Design review of a minibinder against heme oxygenase

The starting design was a 64-residue minibinder that rested its first and third helices against a mostly helical surface of heme oxygenase from Actinomycetes.

Target sequence, possibly one domain of the protein: MGEARPESTLERFSIRLRAATRTDHSDNEHSAYMSALLDGRLAREQYAALVGQLYFVYDLLEQAADRMRRDAVAASFDLPGLRRREALKADLEFYYGPDWAERVQANDATRRYCDRLREVCFDWPGGFVAHHYTRYLGDLSGGQAIATLVTRTYGLSDDDGVRFYRFAEKPKHLKDRYRQLLDEAPWDEPERARIIEEVKVAYRLNAELTARLAHDLRIDPAA

Starting binder sequence: MKTDEEKIEGIRRKFQEELAEDVYEGNEEALEKLRELIKELRELAKRHPELQQLADVLQEVFFG

Computed backbone of the complex, before any changes:
Amino acid sequence: MGEARPESTLERFSIRLRAATRTDHSDNEHSAYMSALLDGRLAREQYAALVGQLYFVYDLLEQAADRMRRDAVAASFDLPGLRRREALKADLEFYYGPDWAERVQANDATRRYCDRLREVCFDWPGGFVAHHYTRYLGDLSGGQAIATLVTRTYGLSDDDGVRFYRFAEKPKHLKDRYRQLLDEAPWDEPERARIIEEVKVAYRLNAELTARLAHDLRIDPAA
Amino acid sequence: MKTDEEKIEGIRRKFQEELAEDVYEGNEEALEKLRELIKELRELAKRHPELQQLADVLQEVFFG
Repeated sequence: MGEARPESTLERFSIRLRAATRTDHSDNEHSAYMSALLDGRLAREQYAALVGQLYFVYDLLEQAADRMRRDAVAASFDLPGLRRREALKADLEFYYGPDWAERVQANDATRRYCDRLREVCFDWPGGFVAHHYTRYLGDLSGGQAIATLVTRTYGLSDDDGVRFYRFAEKPKHLKDRYRQLLDEAPWDEPERARIIEEVKVAYRLNAELTARLAHDLRIDPAA
Repeated sequence: MKTDEEKIEGIRRKFQEELAEDVYEGNEEALEKLRELIKELRELAKRHPELQQLADVLQEVFFG
């Protein structure tokens, strides 16, 4: 019988994934659009423009989640209460009125993001998890601060306009469960490496989306 | 000696580049550093009133 290697030093995949993508995540937080949002420098309509672009991304990603019900591993990540499509529609109705669907269109960066989702999230379970992780853990992490800021800055009542960032369960609980699923997923090393690289792609696509918003809305970097 | 503008930018960079990920994860050391940043923000808010809302938001989200 061969001698077993000690496993006490093996890094959990959720920790490895976070470490391997730390720079990509940090670069997204420094975008001109996100800086203006967090500084309270956006007009209400400029925040609403982000909600409009995110609708297309989450609508498609949640169609992929429906497809992934056929894969037991990928399906487990679609935790109850995570889905954002209906919250986004409610926020769009708040900002644009009942005809919001006629007023909101995907820009080129959003279309490229959606093209990648179609390419990797409907037939590759690991690709779906990579994009799902990137969106929903980010929302659970930063969303409370964004919602609080938006509500205060625009003088909003109740959850008007910020339903996208409101989750029924505690964000920490959902994030802990999500990380456990990542750690327990039966992926081999090639698949883990592939997932890490796709998370980097997801961060780049988000950076391009916010960069296009800043350009179209004429938002100055770090102003 | 740093200007207020340099201090404000330093705070933004420290939060975004060094603390945010660990703060969102509930890391106790990062949360203590955030408490110190909030205090620094409130001191600067005496001369830069717009910073009061940022300090209040961070306090409410992570500690309130």

All structures and statements about binding here came from computation, not from experiments.

On binder helix 1, R12 formed a salt bridge with target D39, Q16 hydrogen-bonded to target H30, and Y24 lay against target S141 and G142. Binder E21 and E25 paired with target R18 and R179, respectively. On helix 3, Q53 hydrogen-bonded to target T153, V57 and V61 together covered target Q144, T148 and L149, and E60 paired with target R152. Each variant was made from, and compared with, the best design so far, called the template.

1. E25D, in helix 1, ranked better and became the template. The glutamate had formed a salt bridge with target R179, and the aspartate kept it while also engaging target R18 and K175. The shorter side chain probably held its negative charge more centrally in this basic patch.

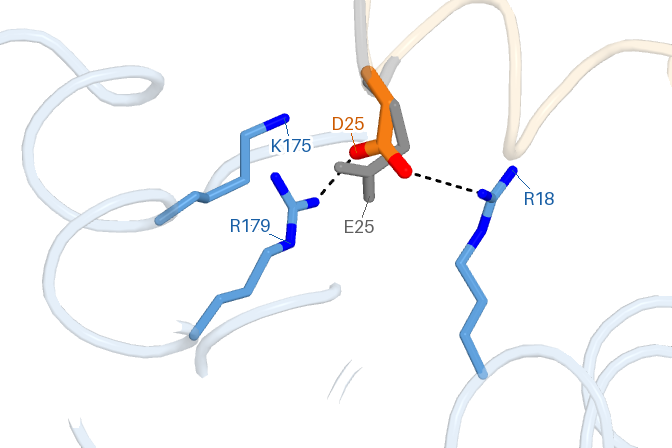
E25D, with the old side chain in gray, the new one in orange, and target R18, K175 and R179 in blue. In every panel, a dashed line is a polar contact in that particular model; only those that persist from model to model count as bonds in the text.

2. Q53Y and V61Y, both in helix 3, were strongly disfavored by the calculation and were dropped. In the template, Q53 met target R152 and hydrogen-bonded to T153, while V61 sat against target Q144 and A145. The variant could not be placed reliably, so its contacts were unknown. The large rings may have crowded this face, but neither could be blamed alone.

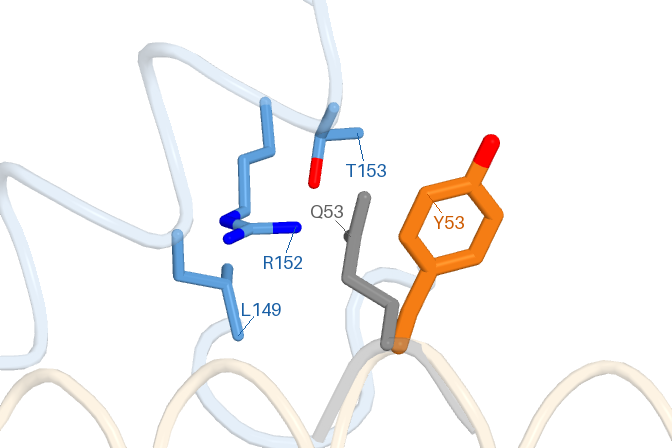
Q53Y, overlaid on the earlier design's pose, with target L149, R152 and T153.

3. With D22K in helix 1 and V57Y in helix 3, the design ranked far worse, and the template stayed. D22 had paired with target R18, and V57 had nestled against target A145, T148 and L149. Again no trustworthy binding arrangement emerged. Reversing a charge beside an arginine and putting a ring in a valine's place were both plausible causes.

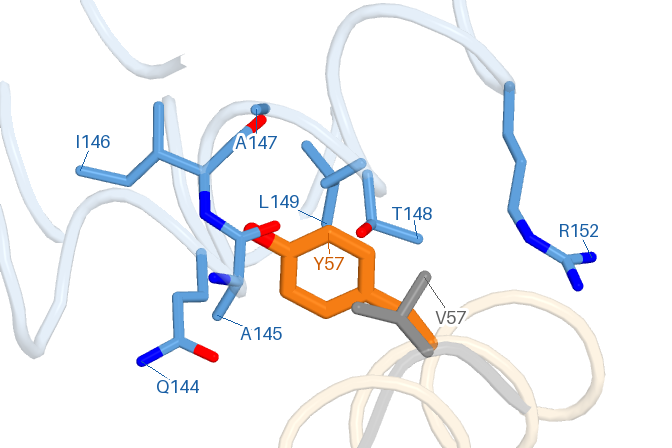
V57Y, overlaid on the earlier design's pose, with target residues including A145, T148, L149 and R152.

4. Predicted binding was improved by Q16F in helix 1, which was carried forward. The glutamine had touched target E29 and hydrogen-bonded to H30, whereas the phenylalanine lay against target E29 and L38. Elsewhere, the backbone of binder E21 gained a hydrogen bond to target K175, and binder Y24 reached target Q144. Nonpolar contact with the leucine seemed worth more than the lost polar bond.

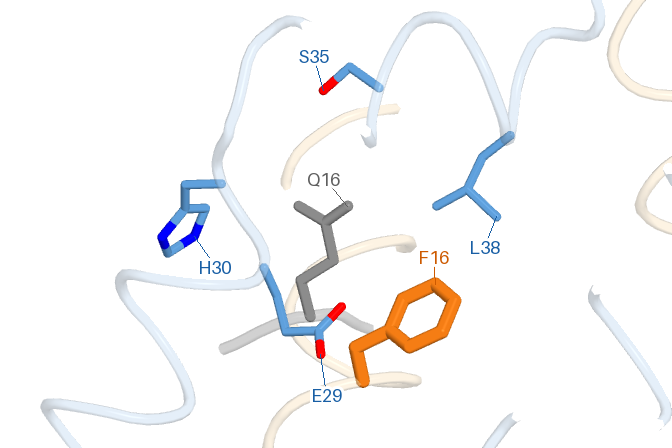
Q16F with target E29, H30, S35 and L38.

5. R12Y, in helix 1, left predicted binding essentially unchanged and was not adopted. The arginine's salt bridge with target D39 gave way to a hydrogen bond with the same residue, and the ring rested on target S35, L38 and D39. The added surface contact apparently made up for the lost charge pair.

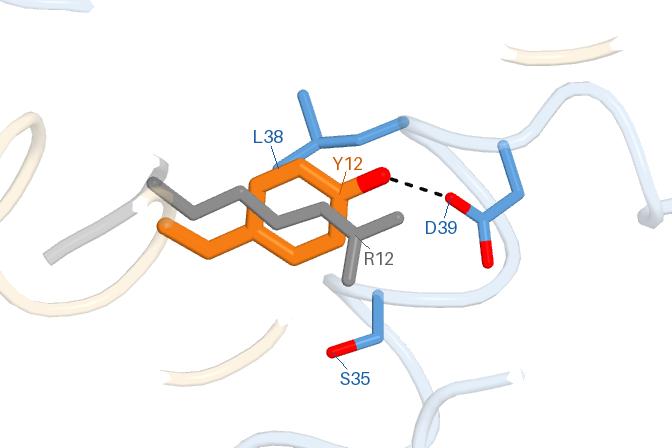
R12Y with target S35, L38 and D39.

6. The variant combining F16T in helix 1 with Q53Y in helix 3 ranked lower and was set aside. The threonine hydrogen-bonded to target S26 and still touched E29, but no longer reached L38. The tyrosine kept the glutamine's partners, target L149 and T153, bonded to their backbone, and added target G40 and R152. Among other shifts, binder E21 lost its backbone bond to target K175 and binder V57 left target A145. Lost nonpolar contact may have outweighed the new hydrogen bonds, though neither substitution was isolated.

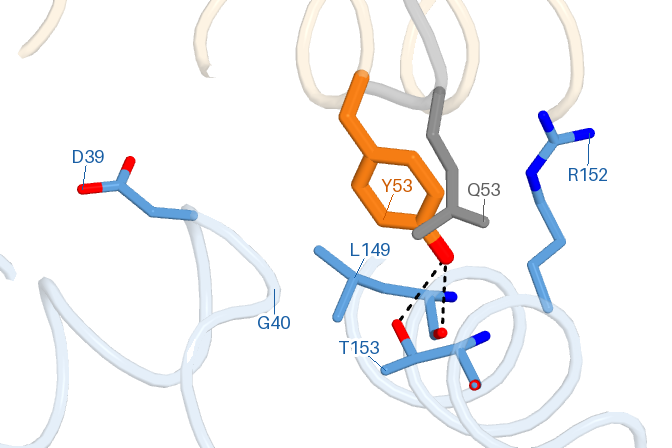
Q53Y with target D39, G40, L149, R152 and T153.

7. L51V and L54F, in helix 3, were together favored by the calculation, and both entered the template. Neither leucine had made lasting contact with the target. Now F54 leaned on target L38, while V51 grazed target D39. On helix 1, E9 gained hydrogen bonds to target S31 and S35, and R13 to target S31, although F16 left target E29 and E17 left target S26. Extra cover for target L38 was a plausible benefit, but the credit belonged to the pair.

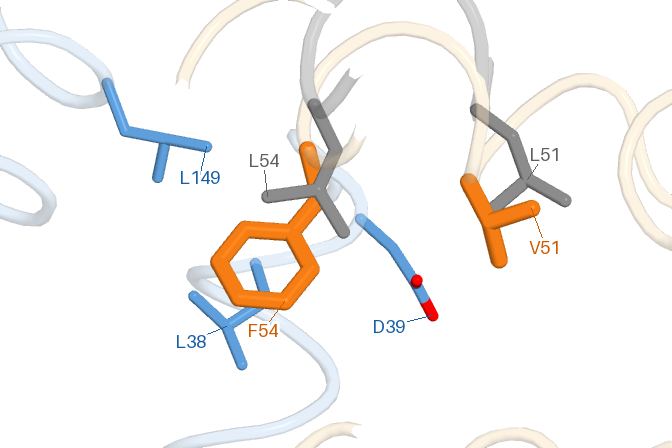
L54F and L51V with target L38, D39 and L149.

8. The modelled interaction got stronger with R12Y and F16L in helix 1, and both were kept. Y12 again exchanged the salt bridge with target D39 for a hydrogen bond and lay across target S35 and L38. F16 had by now been touching target L38, G142 and I146, whereas L16 met target E29 and L38. Binder E17 also regained its hydrogen bond to target S26. Since R12Y alone had been neutral, the leucine may have mattered more, but the template had changed since that comparison.

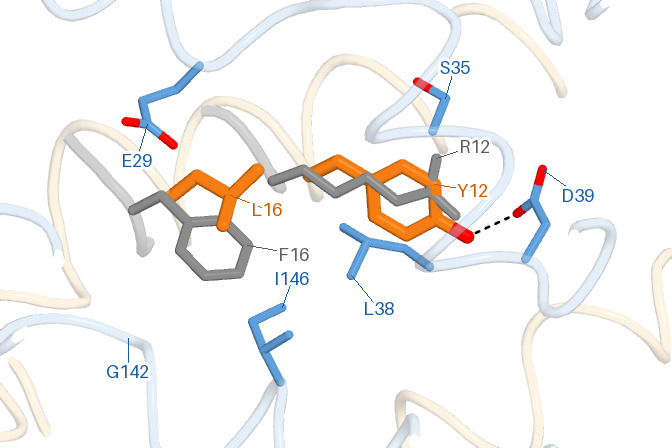
R12Y and F16L with target E29, S35, L38, D39, G142 and I146.

9. Y12R in helix 1 with Q53R in helix 3 greatly reduced predicted binding, so the template stood. R12 restored the salt bridge with target D39 and hydrogen-bonded to S35, but came close to the positive charge of target R41. R53 stayed on target L149 without the glutamine's hydrogen bond to T153, and binder V57 lost target R152. The earlier tie between arginine and tyrosine at position 12 cast suspicion on Q53R, without proving it responsible.

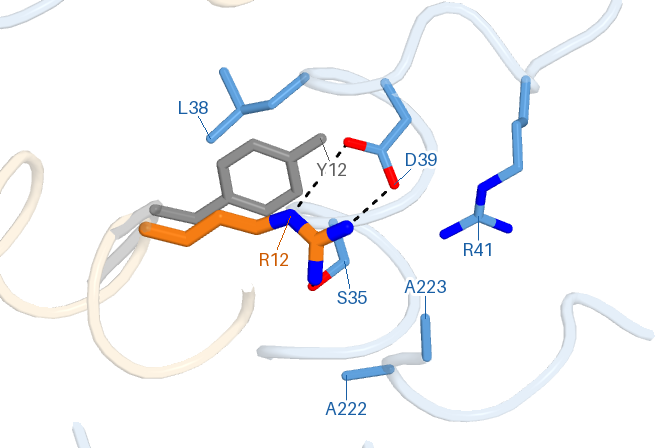
Y12R with target residues including S35, L38, D39 and R41.

10. E50Y, in helix 3, ranked about level with the template and was not retained. Glutamate and tyrosine both lay against target D39, and binder E5 lost its contact with target A223. The ring found no new partner, which may explain why it added nothing.

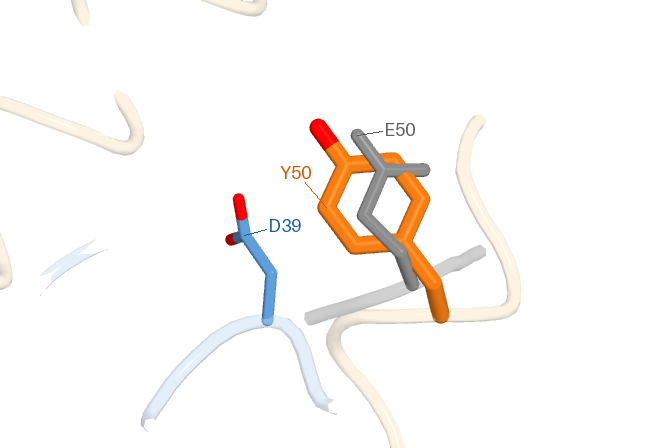
E50Y with target D39.

11. The calculation disfavored V61I in helix 3, and the valine stayed. It had touched target Q144 and T148, while the isoleucine met target Q144 and A145. Binder Y12 also lost target S35, and binder Y24 lost its hydrogen bond to the backbone of target Q144. Even one added carbon seemed enough to disturb the fit here.

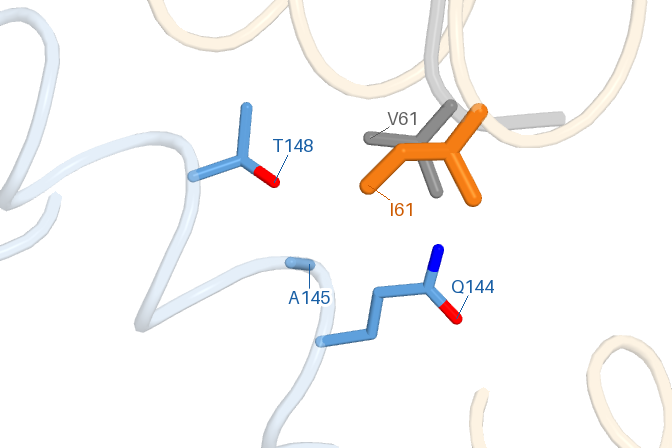
V61I with target Q144, A145 and T148.

12. A20H, in helix 1, ranked worse and was discarded. The alanine had only brushed target S141 and G142, and the histidine made fuller contact with S141. Binder Q53 gained target R152, but binder E9 ended up near the like charge of target D39. The larger side chain may have shifted the helix, though the local contacts did not explain the loss.

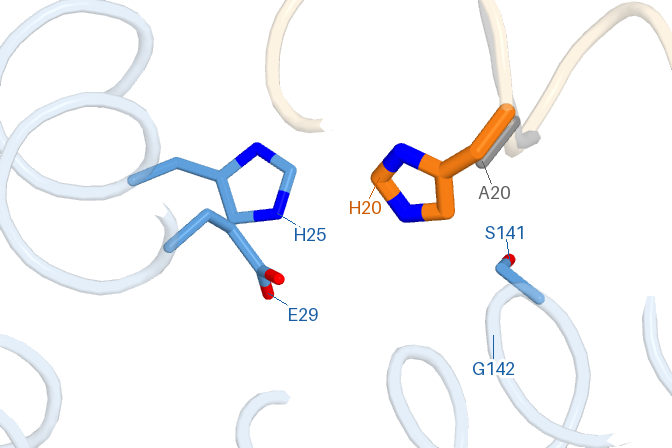
A20H with target H25, E29, S141 and G142.

13. With V51K in helix 3, the modelled interaction got weaker, and the template was unchanged. Where the valine had scarcely reached target D39, the lysine formed a salt bridge with it, but also approached target R41. Binder E5, Y12 and E50 lost contact with target A223, S35 and D39, respectively. Repulsion and these losses probably cost more than the salt bridge returned.

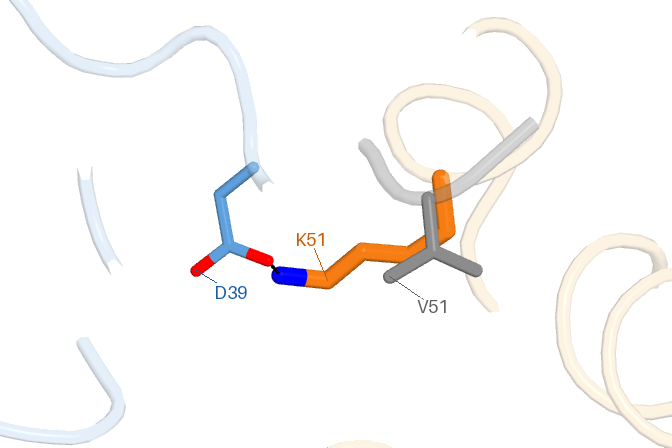
V51K with target D39.

14. E17G, in helix 1, ranked higher and was carried forward. The glutamate had touched and hydrogen-bonded to target S26, whereas the glycine only skimmed target H25 and S26. Binder L16, next along the chain, gained contact with target M34. Glycine usually costs helix stability, but removing the side chain may have let the leucine settle onto more nonpolar surface.

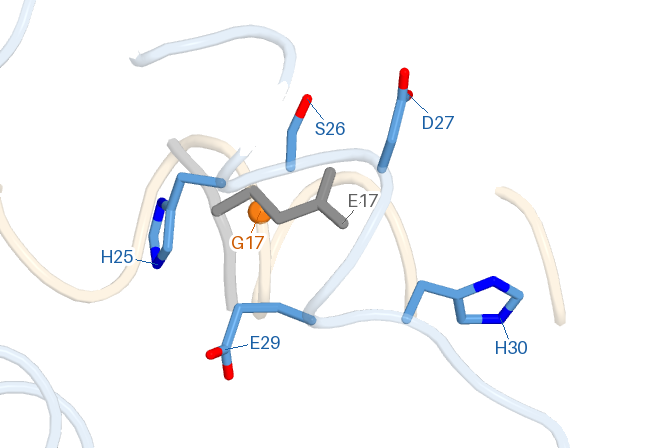
E17G with target H25, S26, D27, E29 and H30.

15. Predicted binding was about unchanged by Y12K in helix 1, so the tyrosine remained. The lysine kept contact with target S35 and L38, added hydrogen bonds to S35, and replaced the hydrogen bond to target D39 with a salt bridge. It also sat near target R41, whose like charge may have cancelled those gains.

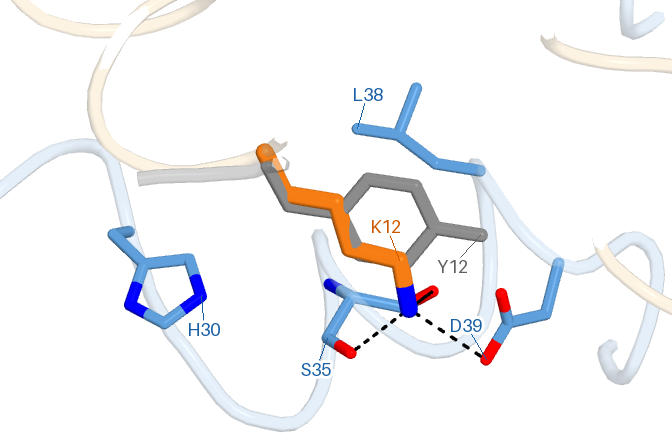
Y12K with target H30, S35, L38 and D39.

16. Y24A, in helix 1, was favored by the calculation and was kept. The tyrosine had covered target S141, G142 and Q144 and hydrogen-bonded to the backbone of target Q144 and A145. The alanine retained only target S141, which binder A20 now also met and binder E21 left. The lost contacts did not explain an improvement, but a small side chain may have let the helix seat more comfortably.

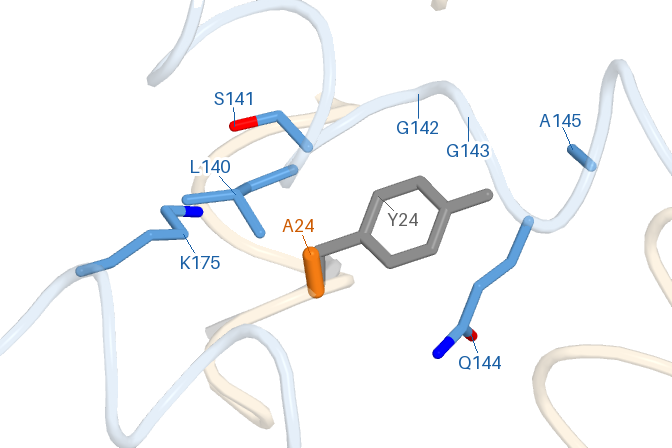
Y24A with target L140 through A145 and K175.

Variant 16 was the best design overall. It carried R12Y, Q16L, E17G, Y24A, E25D, L51V and L54F, ranked far better than the start, and had a confidently predicted interface.

Final binder sequence: MKTDEEKIEGIYRKFLGELAEDVADGNEEALEKLRELIKELRELAKRHPEVQQFADVLQEVFFG

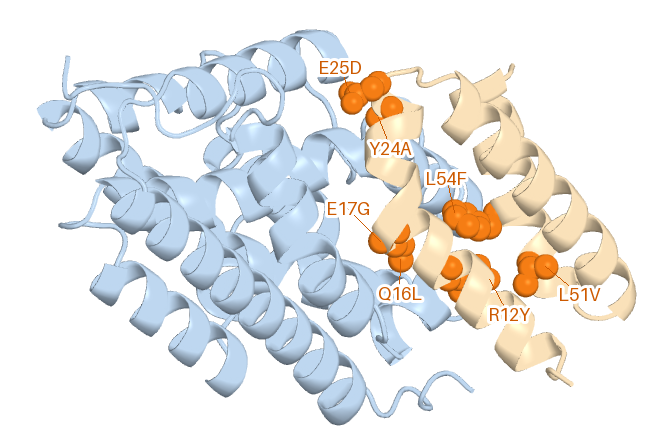
The final complex, with the target in pale blue, the binder in pale orange, and side chains that differ from the start as orange spheres.

On helix 1, the predictions favored acidic side chains at binder positions 21, 22 and 25, facing target R18, K175 and R179, with aspartate preferred at 25. They favored small residues at 17, 20 and 24, where the helix passed target H25, S26 and S141. Around target L38, the preferred designs had a sizeable nonpolar residue at 16 and phenylalanine at 54, although the latter was only tested alongside V51. Position 12 accepted tyrosine, arginine or lysine, each able to touch target L38 and make a polar contact with D39. Nearby, binder E9 and R13 hydrogen-bonded to target H30 in the final model.

On helix 3, the predictions favored keeping Q53 for target T153 and the compact valines at 57 and 61 against target Q144, A145, T148 and L149. Binder E60 paired with target R152 and was never varied. Every variant with a larger residue at 53, 57 or 61 ranked lower, though only V61I was tested alone. The calculations also argued against histidine at 20, lysine at 51 near target R41 and, less certainly, a charge reversal at 22. Added contacts alone were a poor guide on this surface, where trimming a side chain repeatedly improved predicted binding.